Biochemist: Which surface of the target does this minibinder cover? The target is an acetyltransferase of the GNAT family.

Its sequence is: MSSVPWLATRDQPLPEDVARILATVPEWFGIEAANAEYIAAARSKETWSVRDLAGRVVGITLVDRHFPHVAEIHLMVVDREVHGTGVGTAMLAAIEADAIGCGVRLLEVKTLGASHADAGYARTRHFYEKFGFLALEETDLWGEDSPCLIMVKPL

The binder, 77 residues long, starts as: MSKFKFDKSNPQASVEELAERLEGNSQKKALAYILLRLASDPKASEKSRKQAYAIIEALANSENSDLSAIFRSVKPS

Structural biologist: It covers a patch of beta strands and their adjoining loops. The target's strands present hydrophobic side chains, including Val70, Leu106 and Leu136, alongside acidic ones such as Glu137. One target loop runs from His66 to His69, and another carries Asp140 and Leu141. The binder lays helix 2 across this surface, with further contacts from the following loop and helices 3 and 4. All the structures and outcomes here are computed, and none has been confirmed by experiment.

Biochemist: Each trial is compared with the best design so far, which we'll call the reference. What does K43N do to the starting binder?

Structural biologist: It is predicted to be very harmful. The binder's Lys43 sits in a loop and rests against the target's Leu141. Asparagine lacks lysine's long hydrocarbon stem, so it may lose that packing or alter the loop, but the variant cannot be placed reliably on the target.

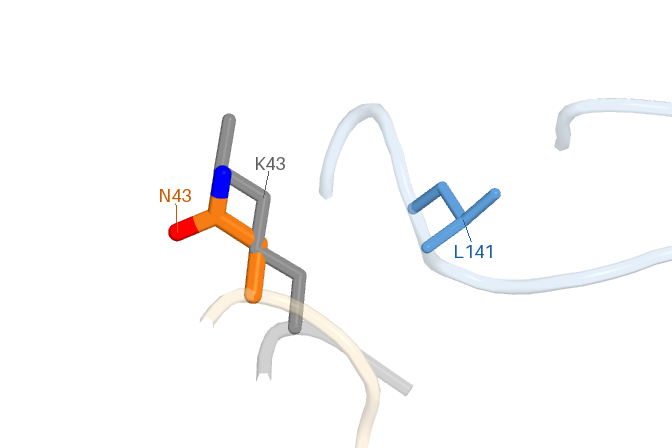
The binder's K43N change beside target Leu141, with the old side chain gray, the new one orange and the target blue. These views use one predicted model apiece and draw its polar contacts as dashes; some don't hold up in repeat predictions, and the text doesn't count them.

Biochemist: What about A30E, in helix 2?

Structural biologist: Predicted binding is greatly reduced. The binder's Ala30 tucks against the target's His69 and Leu106, and with glutamate no dependable complex emerges. The likely difficulty is fitting a larger, charged group into a space suited to a methyl.

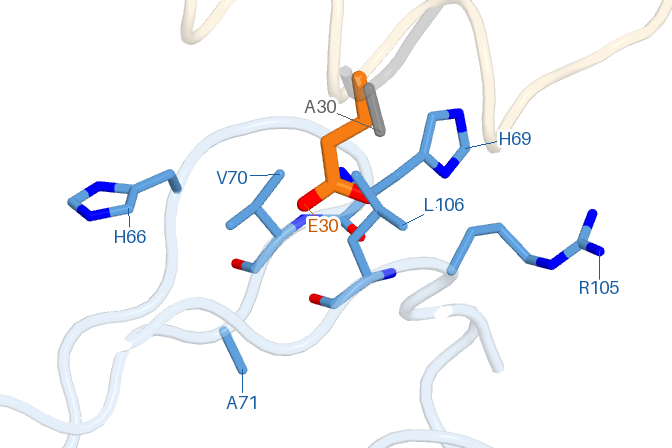
A30E laid onto the earlier design's pose, near target His69, Val70 and Leu106.

Biochemist: How does the loop change A44M fare?

Structural biologist: It is predicted to be harmful. The binder's Ala44 only grazes target Asp140 and Leu141, whereas methionine packs against Thr139 and Leu141. Meanwhile, binder residues Tyr33, Leu38 and Ser68 lose their respective contacts with target Pro68, Leu141 and Leu134. The added bulk may gain local packing at the cost of shifting the rest of the binder.

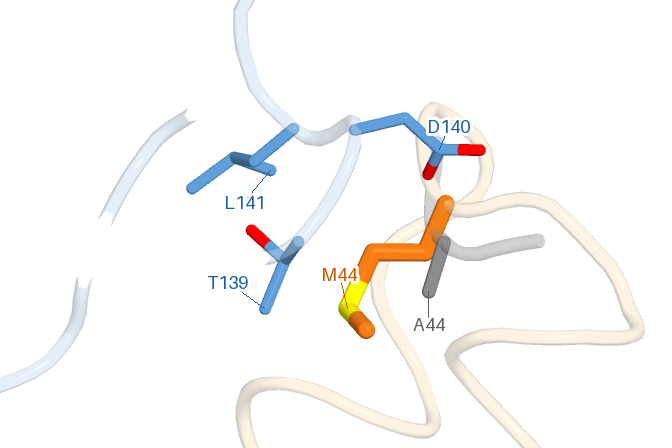
A44M with target Thr139, Asp140 and Leu141.

Biochemist: And R37G, back in helix 2?

Structural biologist: Predicted binding is sharply reduced. The binder's Arg37 lies against target His66, though also near the like charge of target Lys110. Glycine would relieve any repulsion, but it removes the packing and tends to destabilize helices. Those costs probably dominate, since the variant has no convincing bound arrangement.

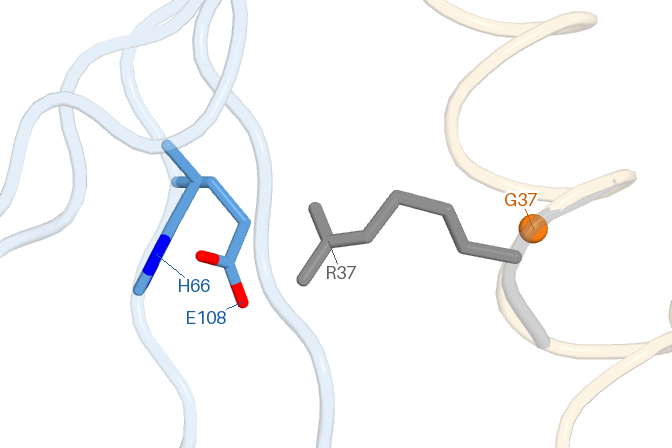
R37G with target His66 and Glu108.

Biochemist: What happens with A30W/S68V, in helices 2 and 4?

Structural biologist: The pair is predicted to be very harmful. In the reference, binder Ala30 meets target His69 and Leu106, and binder Ser68 meets target Leu134. The variant's placement is too uncertain to show new contacts. Crowding by tryptophan is plausible, but its effect cannot be separated from the valine's.

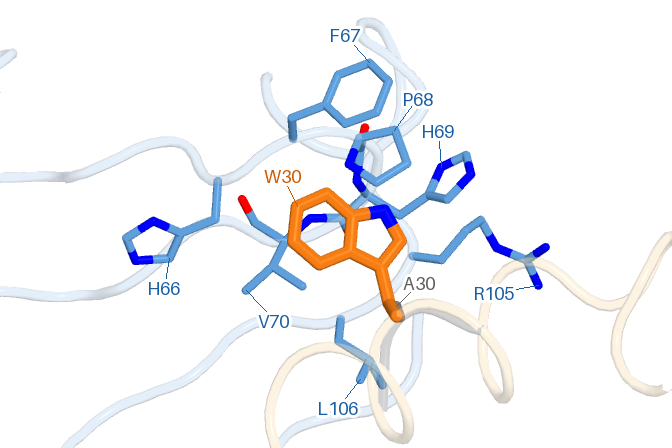
A30W laid onto the earlier design's pose, near target His69, Val70 and Leu106.

Biochemist: What does D41V do in the loop after helix 2?

Structural biologist: It greatly reduces predicted binding. The binder's Asp41 touches target Leu141, so a hydrophobic replacement might look suitable, yet valine yields no trustworthy complex. Aspartate often supports turns at helix ends, and branched valine may disturb that geometry.

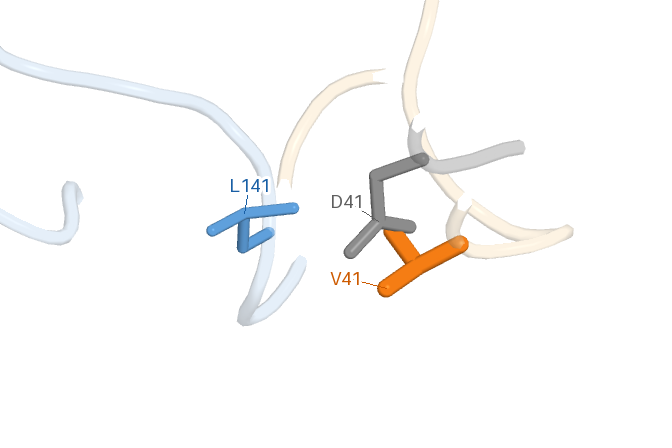
D41V with target Leu141.

Biochemist: How about K75W, near the binder's C terminus?

Structural biologist: That is predicted to be very harmful. The binder's Lys75, a loop residue, only brushes target Ala135, and with tryptophan the docking becomes uncertain. So faint a contact doesn't explain so large an effect.

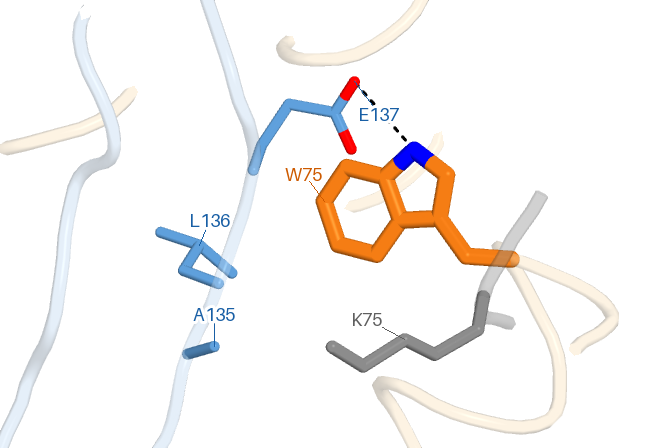
K75W with target Ala135, Leu136 and Glu137.

Biochemist: And K75I at the same position?

Structural biologist: Again, predicted binding is greatly reduced, and no reliable contacts can be read. Both an aromatic and an aliphatic replacement do poorly, which suggests that lysine's charge or its compatibility with water matters here.

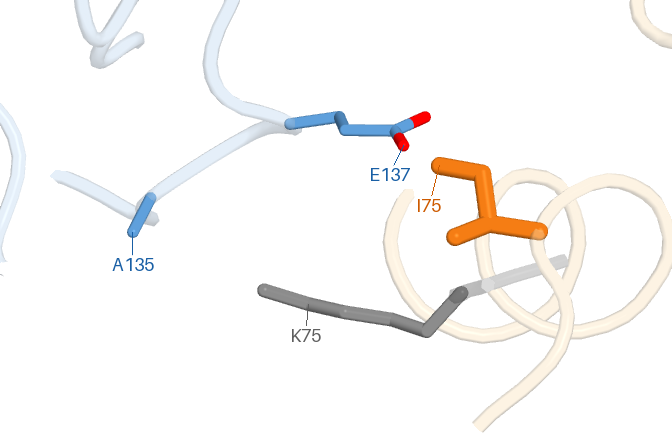
K75I with target Ala135 and Glu137.

Biochemist: What comes of L38F/L67M, in helices 2 and 4?

Structural biologist: Together they are predicted to be very harmful. Binder Leu38 fits against target Thr139 and Leu141, and binder Leu67 against target Pro154. Both replacements remain hydrophobic, yet the variant finds no well-defined position. Shape may therefore matter at one or both sites.

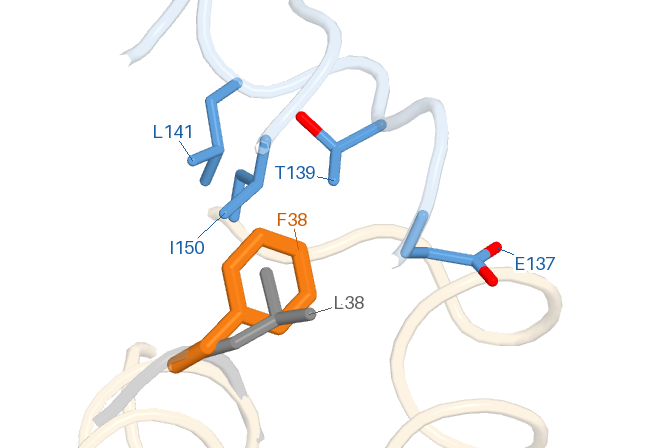
L38F laid onto the earlier design's pose, near target Thr139, Leu141 and Ile150.

Biochemist: What about L67V alone?

Structural biologist: Predicted binding is severely reduced. Valine is shorter than leucine and less comfortable in a helix, so it might fall short of target Pro154 or unsettle the binder's helix 4. The modelled complex is too doubtful to say which.

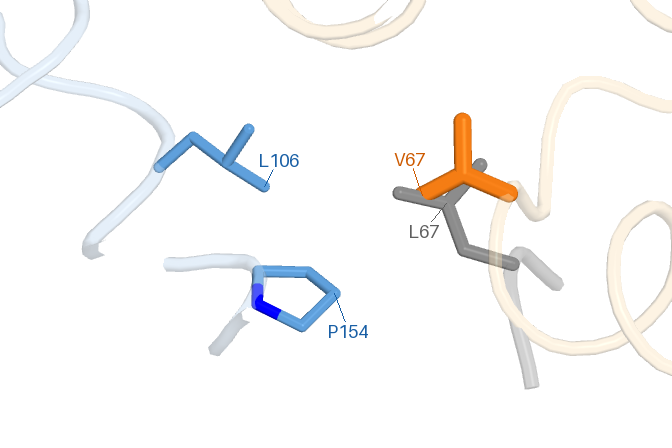
L67V with target Leu106 and Pro154.

Biochemist: How does L35Y, in helix 2, fare?

Structural biologist: It is predicted to be helpful, and this variant becomes the reference. The binder's Leu35 rests on target Leu136. Tyrosine keeps that contact and also packs against and hydrogen-bonds to target Glu137, so a ring with a polar tip appears to suit this boundary between hydrophobic and acidic surface.

Elsewhere, binder Lys29 and Ile34 gain contacts with target His69 and Ile150, respectively, and binder Ser48 hydrogen-bonds to target Asp140. In exchange, binder Gln27 loses its hydrogen bond to the backbone of target Arg105, while binder Gln51 and Leu67 stop packing against target Glu137 and Pro154.

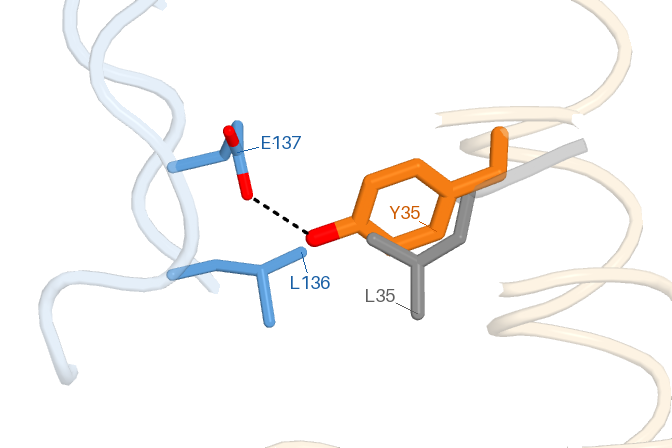
L35Y with target Leu136 and Glu137.

Biochemist: With Tyr35 carried forward, what does R37V/D41G do?

Structural biologist: Predicted binding is greatly reduced. In this reference, binder Arg37 hydrogen-bonds to target His66 and lies against both it and Phe67, while binder Asp41 touches target Leu141. The shorter replacements give no credible docking and probably cannot supply those contacts. This agrees with the earlier losses at both positions, though either change could dominate.

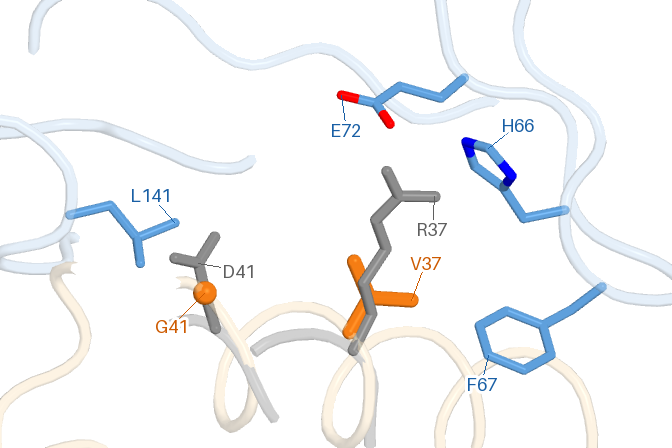
R37V/D41G laid onto the earlier design's pose, with target His66, Phe67, Glu72 and Leu141.

Biochemist: And L38I/F71I, in helices 2 and 4?

Structural biologist: The combination is predicted to be harmful. At binder position 38, isoleucine keeps target Leu141 but loses Thr139, while at 71 it still reaches target Leu136. Binder Ile34 and Tyr35 lose target Ile150 and Leu136, respectively, although binder Lys75 gains packing with target Glu137. Looser hydrophobic packing may be the cause, but neither change is isolated.

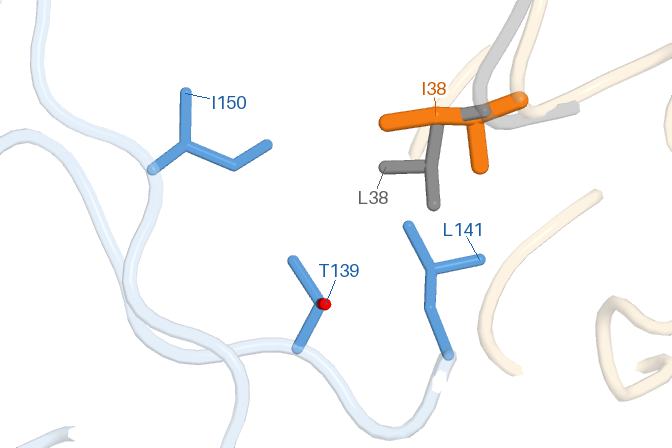
L38I with target Thr139, Leu141 and Ile150.

Biochemist: What happens with Y35W?

Structural biologist: Predicted binding is reduced. Tryptophan still covers target Leu136 and Glu137, but the hydrogen bond to Glu137 disappears. Binder Lys29 also leaves target His69, and binder Arg37 comes near the positive target Lys110. Binder Gln27 regains its bond to target Arg105 and binder Lys75 meets target Leu136, apparently without compensating. Since tyrosine outperforms both leucine and tryptophan, its hydroxyl probably matters.

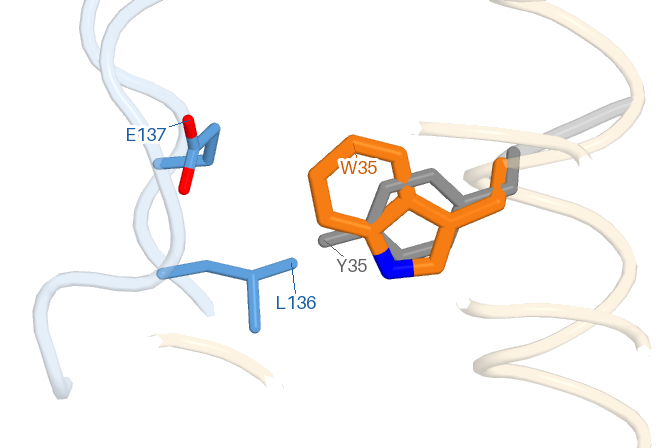
Y35W with target Leu136 and Glu137.

Biochemist: What about L31Y, one helical turn away?

Structural biologist: Predicted binding is improved, so the reference now carries both tyrosines. The binder's Leu31 contacts target Leu106 and Leu136, and tyrosine retains both while extending to Val152. The larger ring seems to cover this hydrophobic strand surface more fully, with no new hydrogen bond appearing.

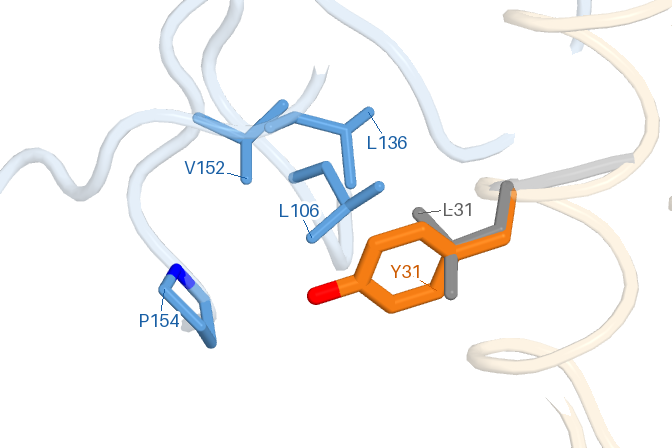
L31Y with target Leu106, Leu136, Val152 and Pro154.

Biochemist: How does A30M/Y31I compare with that?

Structural biologist: It is predicted to be very harmful. Methionine adds target Val70 to alanine's contacts, but isoleucine keeps only target Leu136, giving up Leu106 and Val152. Binder Ser26 loses its packing with target His69 and its hydrogen bond to target Arg105, and binder Ile34 loses target Val70. Methionine may wedge the helix away while isoleucine covers less surface, but their shares are unknown.

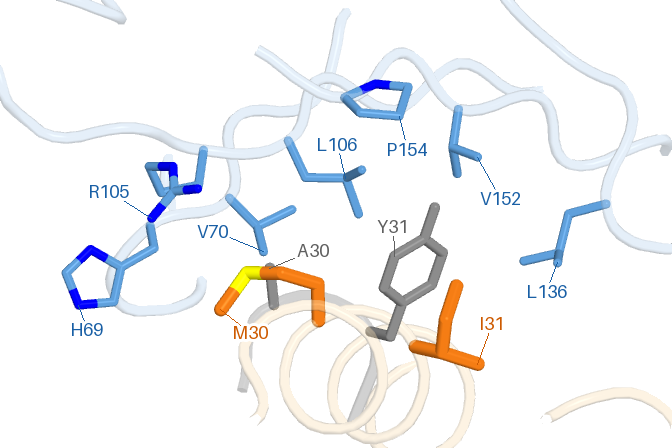
A30M/Y31I with target His69, Val70, Leu106, Leu136 and Val152.

Biochemist: And A30E/Y31L?

Structural biologist: Predicted binding is sharply reduced, with no settled placement for the binder. Returning to leucine presumably gives up the tyrosine's reach to target Val152, while glutamate again puts bulk and charge beside target His69 and Leu106. Glutamate is the likelier main cause, because earlier references dock with Leu31 and A30E alone is predicted to be very harmful.

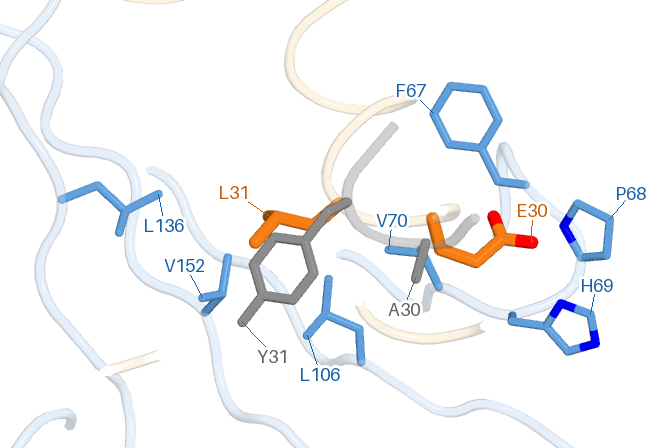
A30E/Y31L laid onto the earlier design's pose, near target His69, Leu106, Leu136 and Val152.

Biochemist: What does L36V/Q51R do, in helices 2 and 3?

Structural biologist: The pair is predicted to be helpful, and both changes enter the reference. Binder position 36 contacts target Phe67 as either leucine or valine. Binder Gln51 scarcely reaches target Glu137, whereas arginine packs against it and forms a salt bridge. Binder Lys75 loses the salt bridge it has with that glutamate in the previous reference, and binder Ile34 gains target Leu136. The new charge pairing is a plausible reason for the gain, but the valine may contribute too.

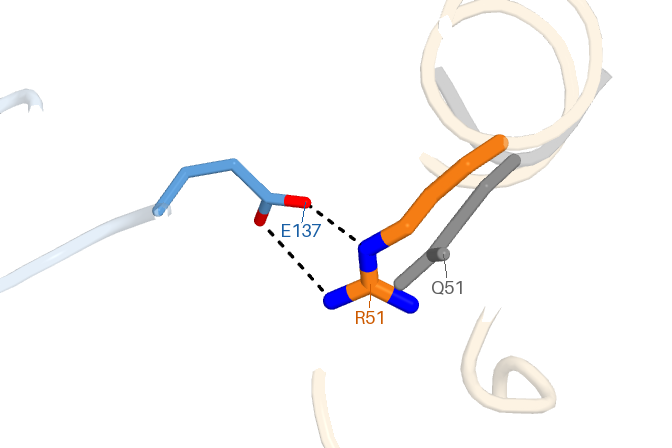
Q51R with target Glu137.

Biochemist: Which design is best overall?

Structural biologist: The one carrying L31Y/L35Y/L36V/Q51R. Its predicted binding is greatly improved over the start, and its interface is modelled with confidence.

Its sequence is: MSKFKFDKSNPQASVEELAERLEGNSQKKAYAYIYVRLASDPKASEKSRKRAYAIIEALANSENSDLSAIFRSVKPS

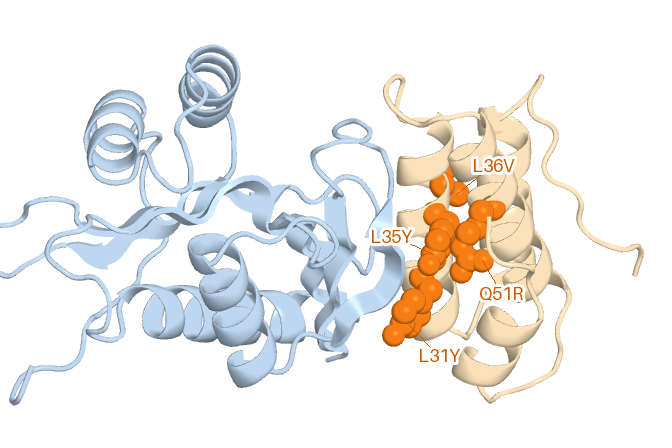
The whole final complex, with the target pale blue, the binder pale orange and the side chains that differ from the start as orange spheres.

Biochemist: So what does this target want from a binder?

Structural biologist: The predictions favor a helix fitted closely to the hydrophobic strands. On the binder, that means a small Ala30 against target His69 and Leu106, with aromatic Tyr31 and aliphatic Ile34 over the patch around target Leu136. Binder Leu38 continues the packing to target Thr139 and Leu141, while binder Val15, Tyr33 and Val36 gather around target Phe67.

Around that center, they favor matched polar partners. Target Glu137 takes a hydrogen bond from binder Tyr35 and a salt bridge from binder Arg51, whose benefit is seen only together with Val36. Binder Arg37 hydrogen-bonds to target His66 and pairs with target Glu72. Binder Ser26 bonds to target Arg105, and binder Ser45 and Ser48 to target Asp140.

They also favor keeping the binder's Asp41, Lys43, Ala44, Leu67 and Lys75, even where direct contact is slight or absent. They argue against charge and probably bulk at binder position 30, glycine at 37, tryptophan at 35 and hydrophobic replacements at 75. A larger side chain seems to pay only when it reaches suitable surface and leaves the central helix well seated.